# Antibody Fv changes against a Nonomuraea DUF742 domain-containing protein

Target, a DUF742 domain-containing protein from Nonomuraea: MATVRAIGDPPGELGPEQQLILRAAREPISLADLAVELDLPVGVVRVLLGDMRDHGLISVTSPSAGGARSNERILKEVINGLRAL

Starting Fv, with heavy (HC) and light (LC) chains each numbered sequentially: VH: DVQLQESGPSLVKPSQTLSLTCSVTGDSVAEDVWSWIRKFPGNRLEYMGYVDYDGDTYYNPSLKSRISITRDTSKNQYYLDLNSVTTEDTATYYCANLLLGYWGQGTLVTVSA VL: DIVLTQSPATLSVTPGNSVSLSCRASQSISILLHWYQQKSHESPRLLIKYASIRVSGIPSRFRGRGRGTRFRLSINSVETEDFGMYFCQQSGRAPLTFGGGTKLEIK

Predicted structure:
């Protein structure tokens, strides 16, 4: 499972949804847990995370390559979820 | 079920302070983000500011040092103070929780000599 | 501040016809655009959040779309209760801002 972490302070005044994401992602957190914690639709969080990553506000940390859940297909599905536009 | 209701005077004289109360039921003022919005004659809406669950405030720069938003968590209320009003502050004032989409009924405040 | 430009200012329609309302942002706000309806003597009613997600209880004839700077609200087969003001509101940047509104009126 990929996790999301905030990168530093925002460059300008972000609106409330993006500020909530940055606050909740101070510690690494999954997309699913982030959506639940913020009570936001997963699809909204996915779009916002994609835009926020492209602007350098968050990073995505993939799980290690070991174990049953490290195969290329699982990792591609997580990345595609974060990149779905 | 969250409900918000504005209260305060409907008429304020220029140079005075406009003071409004928002009474909240169904949610805790201490645990959420609470906003003030106003609607001018001619249907223009302006976001005024908020108070959050940490007690931190945000004010629209257009209102700068004239605005203060405070809360009383024991009464489950939050407040708007707008100093030094002019006739251009005549508007319908709403309290709201914008993330959840809950608005009060609105209260018309007229600023007139 | 992000300026939201709504067009047209007034839209006259016969019930049963379909309409589309426009909202353009002065800079990208991703999908952080919301639509409100406000009828006379009522508070604003949230219709669509995050560009395309209908709020519970809103009829399916209301559809939102858009991303970035260009957004539209469609109303298929307008009903008599749909007449009133429509506002877009953005939450991509502080301060939050509203569009100037579109009045939907009976032709």
């Amino acid at each position: 499972m990929a996790t999301v972490r905030a990168i530093g302070d925002p460059p300008g005044e972000l609106g409330p949804e993006q500020q909530l994401i940055l606050r909740a992602a101070r510690e690494p957190i999954s997309l699913a847990d982030l959506a639940v914690e913020l009570d936001l639709p997963v699809g909204v969080v996915r779009v916002l995370l994609g835009d926020m990553r492209d602007h350098g506000l968050i990073s995505v940390t993939s799980p290690s390559a070991g174990g049953a859940r490290s195969n290329e297909r699982i990792l591609k599905e997580v990345i595609n979820g974060l990149r779905a536009l | 079920d969250v409900q918000l209701q504005e209260s305060g005077p409907s008429l304020v004289k220029p140079s005075q302070t406009l003071s409004l109360t928002c009474s909240v039921t169904g949610d805790s003022v201490a645990e959420d983000v609470w906003s003030w919005i106003r609607k001018f004659p001619g249907n223009r809406l302006e976001y005024m500011g908020y108070v959050d669950y940490d007690g931190d405030t945000y004010y629209n720069p257009s209102l700068k040092s004239r605005i203060s938003i405070t809360r009383d968590t024991s009464k489950n209320q939050y407040y708007l103070d707008l100093n030094s009003v002019t006739t251009e502050d005549t508007a319908t004032y709403y309290c709201a929780n914008l993330l959840l989409g809950y608005w009060g009924q609105g209260t018309l405040v007229t600023v007139s000599a | 501040d992000i300026v939201l430009t709504q067009s047209p200012a007034t839209l006259s329609v016969t019930p049963g016809n379909s309409v589309s309302l426009s909202c353009r942002a002065s800079q990208s706000i991703s999908i952080l655009l919301h639509w409100y309806q406000q009828k006379s003597h009522e508070s604003p009613r949230l219709l669509i959040k995050y560009a395309s997600i209908r709020v519970s209880g809103i009829p399916s004839r209301f559809r939102g779309r858009g991303r970035g700077t260009r957004f539209r609200l469609s109303i298929n087969s307008v009903e008599t209760e749909d007449f009133g003001m429509y506002f877009c509101q953005q939450s991509g940047r502080a301060p939050l801002t509203f569009g100037g509104g579109t009045k939907l009126e009976i032709k």

All structures and all gains or losses in binding were computed, and none was checked by experiment.

## CDR-L1

Round 1 introduced LC H34K at a histidine that only grazed target Glu17. The variant ranked worse than the starting design, which remained the reference. Lys34 formed a salt bridge with Glu17, while LC Tyr50 lost its hydrogen bond to that glutamate. The ion pair may not have repaid the cost of shedding water from a charged group within the interface.

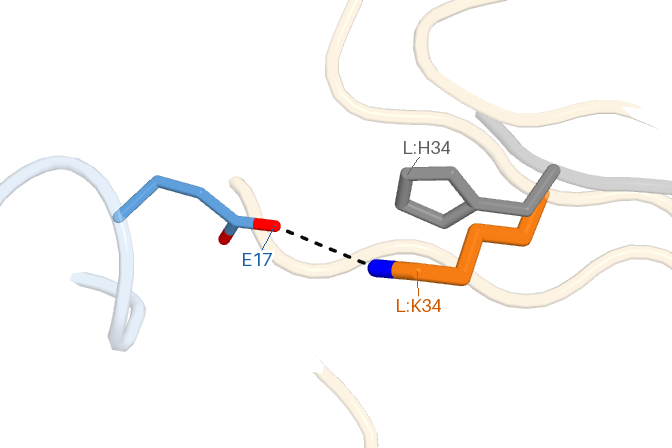
LC H34K beside target Glu17, with the old side chain in gray, the new one in orange and the target in blue. Only one of the repeated predictions is pictured each time, with dashes for its possible hydrogen bonds; the text counts only contacts that most of the models share.

LC Ile31 packed against target Val44 and Val47, and round 2 replaced it through LC I31F. This was computed to be strongly unfavorable, and no reliable binding pose emerged. A rigid aromatic ring was probably too bulky for the space against this helix.

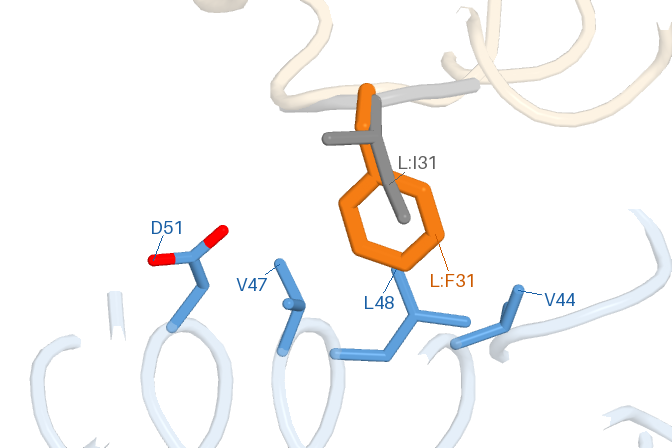
LC I31F overlaid on the earlier pose, with target Val44, Val47, Leu48 and Asp51.

## CDR-L2, CDR-L3 and CDR-H2

Round 3 combined LC I53V/R93N. Ile53 had rested on target Pro41, and Arg93 had brushed the target loop from Gly12 to Gly15. The ranking was essentially unchanged, and the pair was not kept. Val53 only skimmed target Val44 and Asn93 stayed loosely beside the loop, suggesting that neither original side chain contributed much in this design.

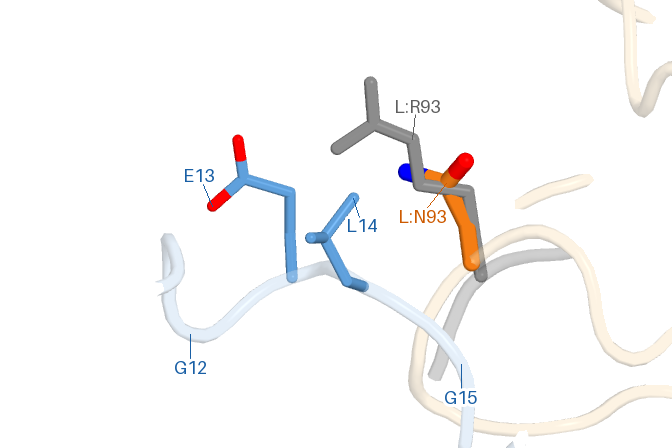
LC R93N near target Gly12, Glu13, Leu14 and Gly15.

In round 4, LC A94G removed a methyl group from a residue that packed on target Glu13 and shared a backbone hydrogen bond with it. The change ranked worse. Gly94 lost both interactions and lay only loosely along the loop, plausibly because glycine offers less surface and makes the backbone more flexible.

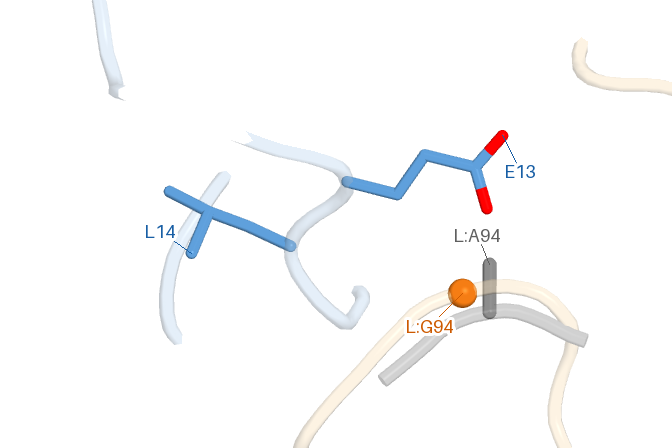
LC A94G with target Glu13 and Leu14.

Round 5 tested LC Y50R, where the tyrosine hydrogen-bonded to target Glu17 and packed against Glu17, Leu40 and Val44. The result ranked far worse, and the complex could not be modelled with confidence. Although arginine can pair with glutamate, its charge was probably a poor match for the adjoining nonpolar patch.

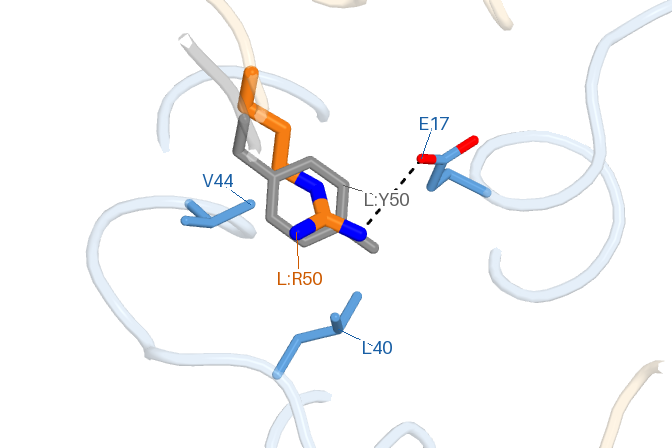
LC Y50R with target Glu17, Leu40 and Val44.

HC Y58L, in round 6, altered a CDR-H2 tyrosine that made only glancing contact with target Glu13. It was computed to be favorable and became the reference. Leu58 had no persistent contact with the target, so the contacts did not explain the gain.

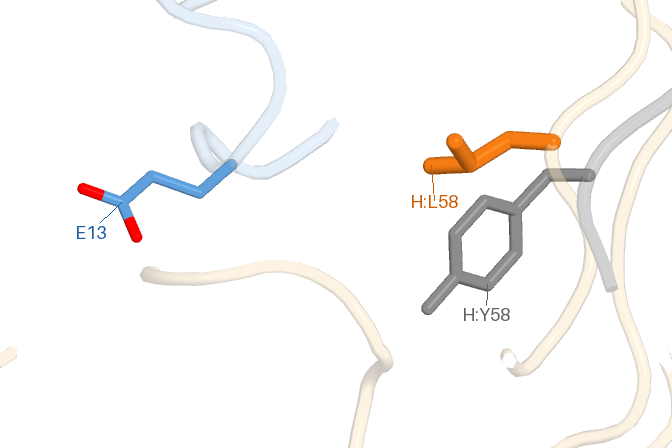
HC Y58L near target Glu13.

Round 7 applied LC I53V alone, shortening the side chain that sat on target Pro41. The variant ranked level with the reference and was set aside. Val53 again only grazed target Val44, which suggested that the Pro41 contact was worth little.

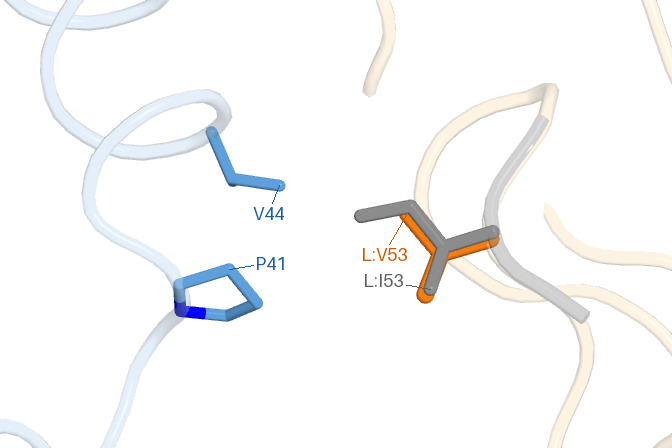
LC I53V with target Pro41 and Val44.

Round 8 paired LC Y50K/S91L. Both original residues hydrogen-bonded to target Glu17; Tyr50 also packed on Glu17 and Val44, and Ser91 on Pro16. The pair was computed to be strongly unfavorable and yielded no dependable pose. Lysine may have suited the nonpolar patch as poorly as arginine, and leucine could not donate serine's hydrogen bond, but the effects were not separated.

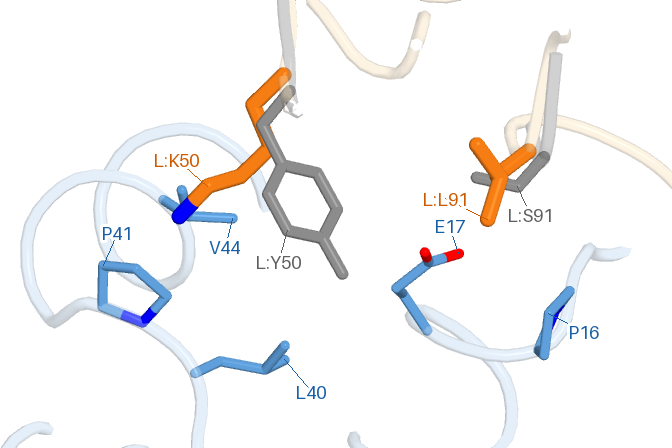
LC Y50K/S91L overlaid on the earlier pose, with target Pro16, Glu17, Leu40, Pro41 and Val44.

In the current reference, LC Arg93 formed a salt bridge with target Glu13, and round 9 made the change LC R93K. Despite the conserved charge, it ranked worse. Lys93 merely packed on Glu13, and LC Gly92 lost its backbone hydrogen bond to target Gly15, although HC Asp54 gained a salt bridge with target Arg26. Lysine may have held the loop less well, though asparagine had been tolerated in round 3, when the arginine was not yet engaged.

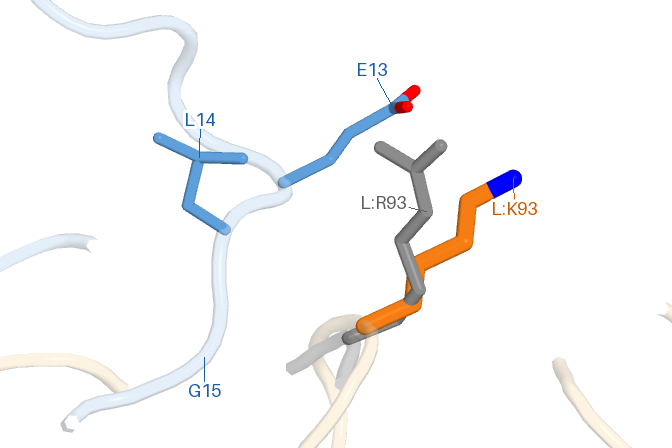
LC R93K with target Glu13, Leu14 and Gly15.

Round 10 joined HC Y53R with LC L96S, replacing residues that packed on target Leu20 and Pro16, respectively. The combination was computed to be unfavorable. Arg53 lay against target Leu20 and Arg23, Ser96 made no lasting contact, and the bond between LC Gly92 and target Gly15 disappeared. HC Asp54 paired with target Arg26 and HC Leu99 reached Leu20, evidently without compensating. Repulsion between the arginines or reduced cover over Pro16 could have been responsible.

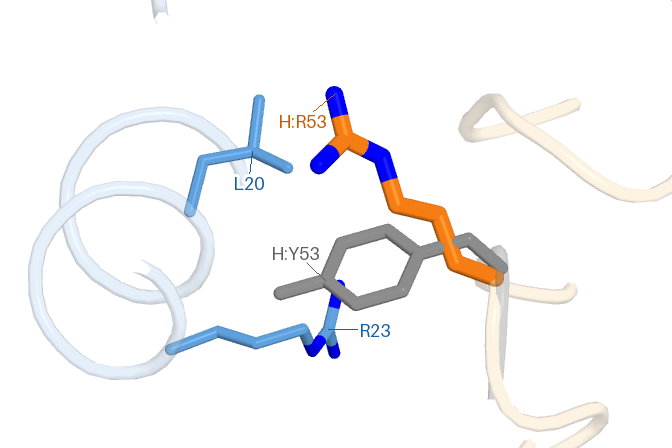
HC Y53R with target Leu20 and Arg23, the earlier binder overlaid on the new pose.

## The CDR3 loops and their surroundings

Round 11 introduced HC L98Y with LC A94Y. Leu98 had no stable target contact, whereas Ala94 packed on target Glu13 and bonded to its backbone. This variant ranked better and was adopted as the reference. Tyr98 packed on target Pro16 and Leu20, while Tyr94 kept the backbone bond and covered Glu13 through Pro16. The added packing apparently outweighed the loss of salt bridges from HC Asp52 and Asp54 to target Arg23 and of the HC Tyr53 contact with Leu20. Neither tyrosine could be credited alone.

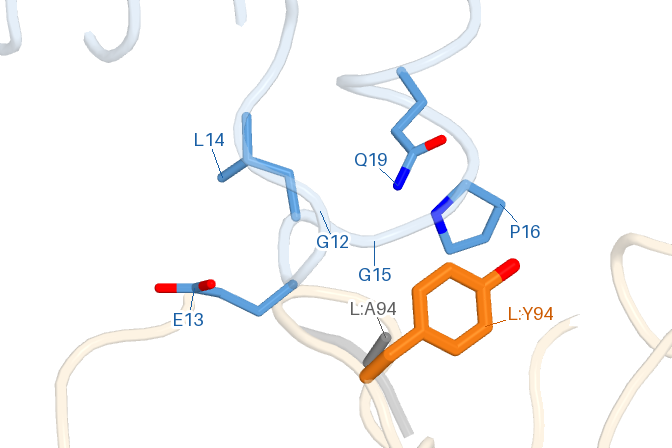
LC A94Y along target Gly12 to Pro16, with Gln19.

In round 12, HC A30S accompanied LC G92N. Ala30 had no steady hold on the target, while the Gly92 backbone hydrogen-bonded to target Gly15 and Gln18. The pair was computed to be neutral and was not retained. Ser30 remained unengaged, Asn92 kept the backbone bonds and added another to Gln18, and HC Tyr98 bonded to target Gln19. The new bonds may simply have replaced equivalent ones to water.

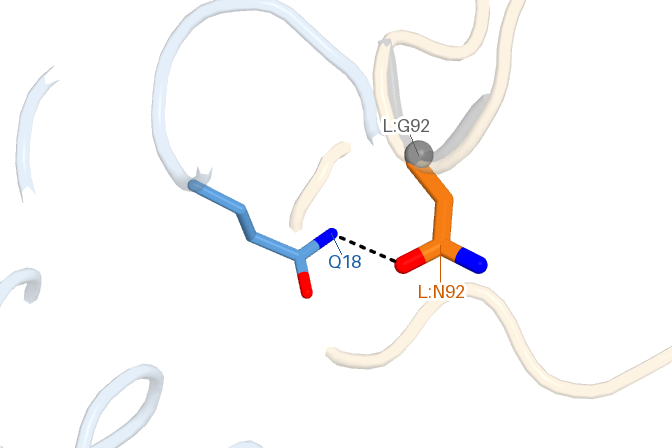
LC G92N beside target Gln18.

Round 13 tested LC S91T/G92N, again replacing the glycine bonded to target Gly15 and Gln18, along with the serine that touched Pro16 and bonded to Glu17. The ranking again held steady, leaving the reference in place. Thr91 reproduced the serine's contacts, as its hydroxyl allowed, and the extra bond from Asn92 to Gln18 brought no evident benefit.

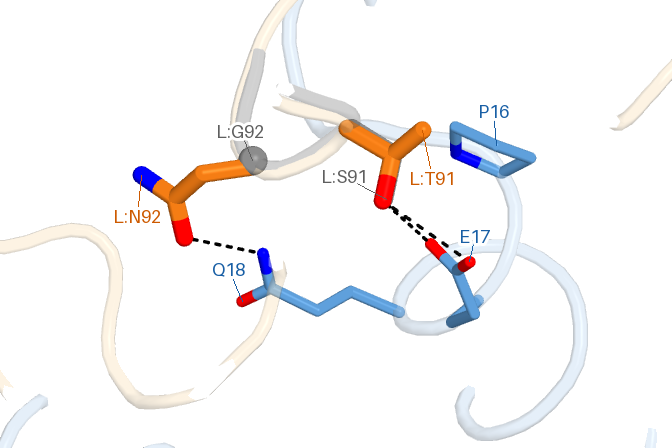
LC S91T/G92N with target Pro16, Glu17 and Gln18.

## The surface around target Glu17 and Val44

LC L32D/Y50F followed in round 14. Leu32 packed on target Glu17, Gln18 and Leu48, and Tyr50 contacted Glu17 and Val44. The variant ranked far worse, with no trustworthy pose. Aspartate seemed the likelier cause, since it removed a nonpolar contact and would sit near the like-charged Glu17, but the loss of the tyrosine hydroxyl was not tested separately.

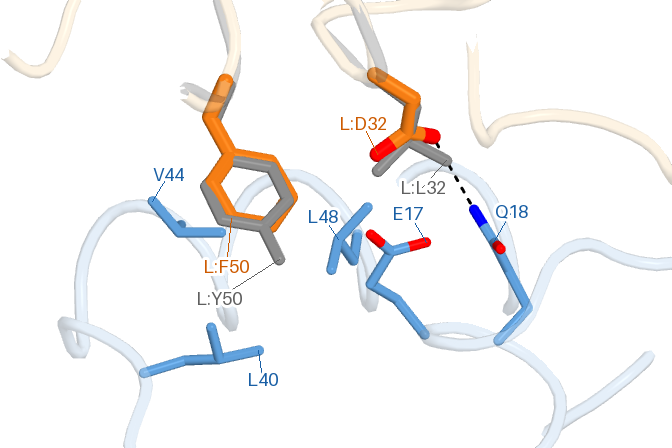
LC L32D/Y50F with target Glu17, Gln18, Leu40, Val44 and Leu48.

Round 15 combined HC Y98V with LC S91R. Tyr98 had covered target Pro16 and Leu20, and Ser91 had packed on Pro16 and bonded to Glu17. The net effect was computed to be neutral, and the reference stood. Val98 reached only Pro16, while Arg91 kept its Pro16 contact and formed a salt bridge with Glu17. HC Asp54 regained target Arg23, and LC Ile53 left target Pro41. New ion pairs may have offset the reduced packing.

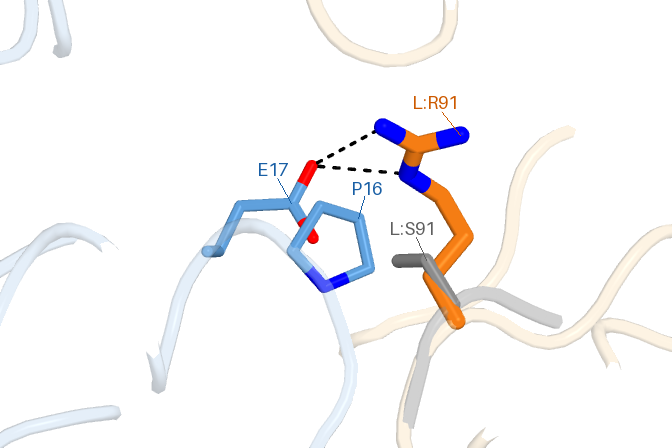
LC S91R with target Pro16 and Glu17.

In round 16, LC I31K/Y50A replaced the isoleucine on target Val44 and Val47 and the tyrosine on Glu17 and Val44. These changes were computed to be strongly unfavorable. Lys31 touched only Val47 and Ala50 only Leu40, and LC Gly92 lost its bond to target Gln18. New hydrogen bonds from LC His34 to target Glu17 and from LC Lys49 to the target Asp39 backbone apparently could not make up for uncovering Val44.

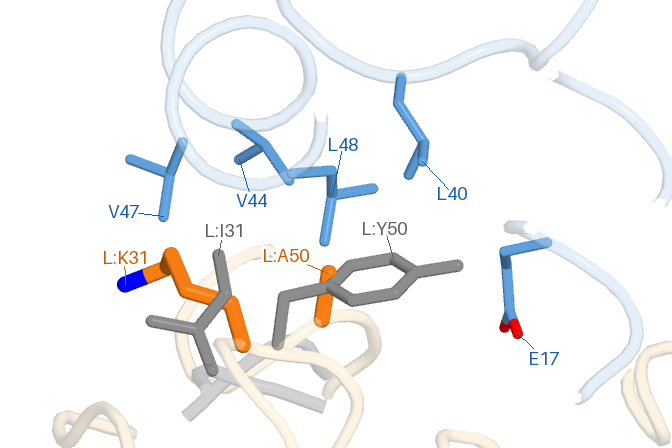
LC I31K/Y50A with target Glu17, Leu40, Val44, Val47 and Leu48.

Round 17 tested LC I31P/Y94G, changing the same isoleucine on target Val44 and Val47 and the tyrosine spanning Glu13 to Pro16. The pair ranked far worse. Pro31 retained only Val47, and Gly94 only its backbone bond to Glu13. Hydrogen bonds from LC Ser30 to target Asp51 and from LC Gly92 to target Gly15 and Gln18 also vanished, despite some gains elsewhere. Both changes reduced packing and may have altered loop shape, so neither could be singled out.

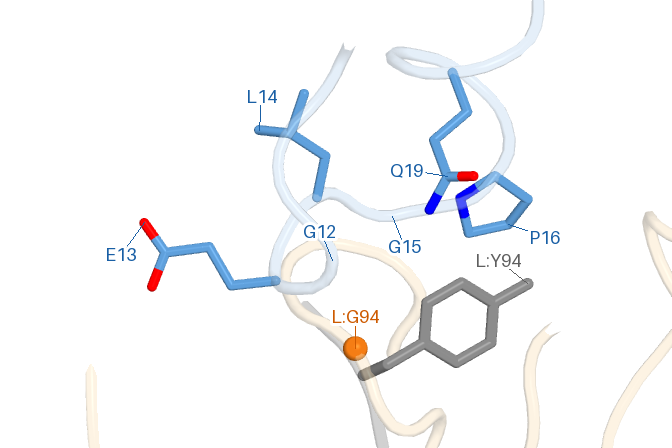
LC Y94G along target Gly12 to Pro16, with Gln19.

Round 18 introduced LC Y50L/I53V, where Tyr50 bonded to target Glu17 and packed on Glu17 and Val44, and Ile53 rested on Pro41. The variant ranked better and became the reference. Leu50 packed on Glu17, Leu40 and Val44, and Val53 on Pro41 and Val44. LC His34 now supplied a hydrogen bond to Glu17, while LC Ile31 reached target Leu48 and LC Ser30 packed on Asp51. Because I53V alone had been neutral, a closer nonpolar fit by Leu50 was the likelier explanation, although the changes may have cooperated.

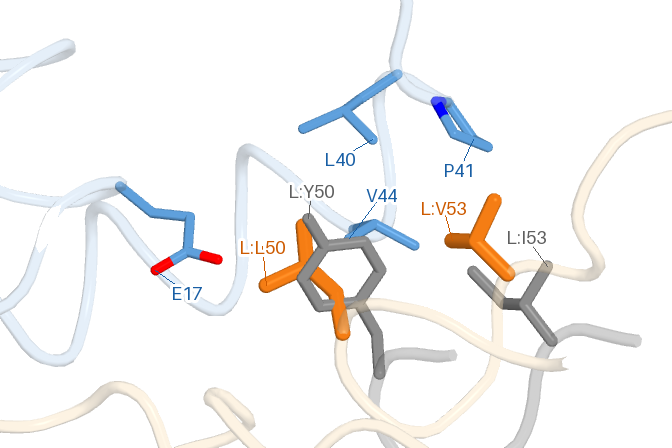
LC Y50L/I53V with target Glu17, Leu40, Pro41 and Val44.

## The interface as a whole

The best design carried HC Y58L/L98Y and LC Y50L/I53V/A94Y. It ranked far better than the starting design, and its interface was predicted with confidence.

Final Fv: VH: DVQLQESGPSLVKPSQTLSLTCSVTGDSVAEDVWSWIRKFPGNRLEYMGYVDYDGDTLYNPSLKSRISITRDTSKNQYYLDLNSVTTEDTATYYCANYLLGYWGQGTLVTVSA VL: DIVLTQSPATLSVTPGNSVSLSCRASQSISILLHWYQQKSHESPRLLIKLASVRVSGIPSRFRGRGRGTRFRLSINSVETEDFGMYFCQQSGRYPLTFGGGTKLEIK

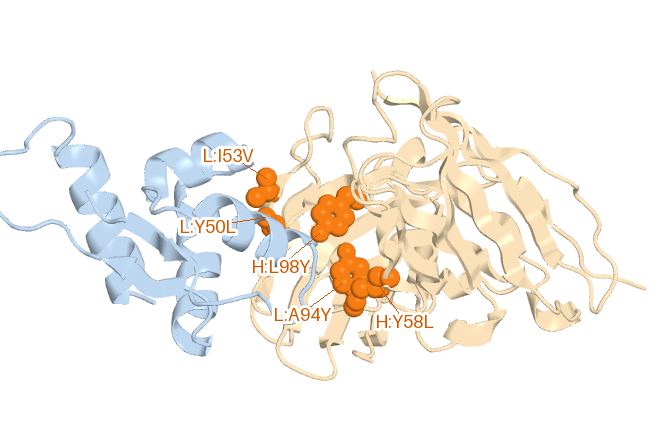
The final complex, with the target in pale blue, the binder in pale orange and side chains that differ from the start as orange spheres.

The predictions favored well-fitted aliphatic side chains over target Leu40, Pro41, Val44 and Leu48, supplied by LC Ile31, Leu32, Leu50 and Val53. Around target Pro16 and Leu20 they favored broad packing from LC Tyr94, HC Tyr98 and HC Leu99. Target Glu17 was well served by neutral hydrogen-bond donors, LC His34 and Ser91, with threonine or arginine at LC 91 tolerated in paired changes.

The favored design also held the target's Glu13 to Gln18 segment through backbone bonds from LC 92 and 94 and a salt bridge from LC Arg93. LC Ser30 and framework Arg67 engaged target Asp51, and HC Tyr53 engaged target Arg23.

The predictions argued against phenylalanine at LC 31, arginine at LC 50, lysine at LC 34 or 93, and glycine at LC 94. Paired changes also cautioned against charge at LC 31 or 32, proline at LC 31, and lysine or alanine at LC 50. Overall, they favored covering the target's nonpolar surface and preserving the backbone bonds over adding further salt bridges or hydrogen bonds.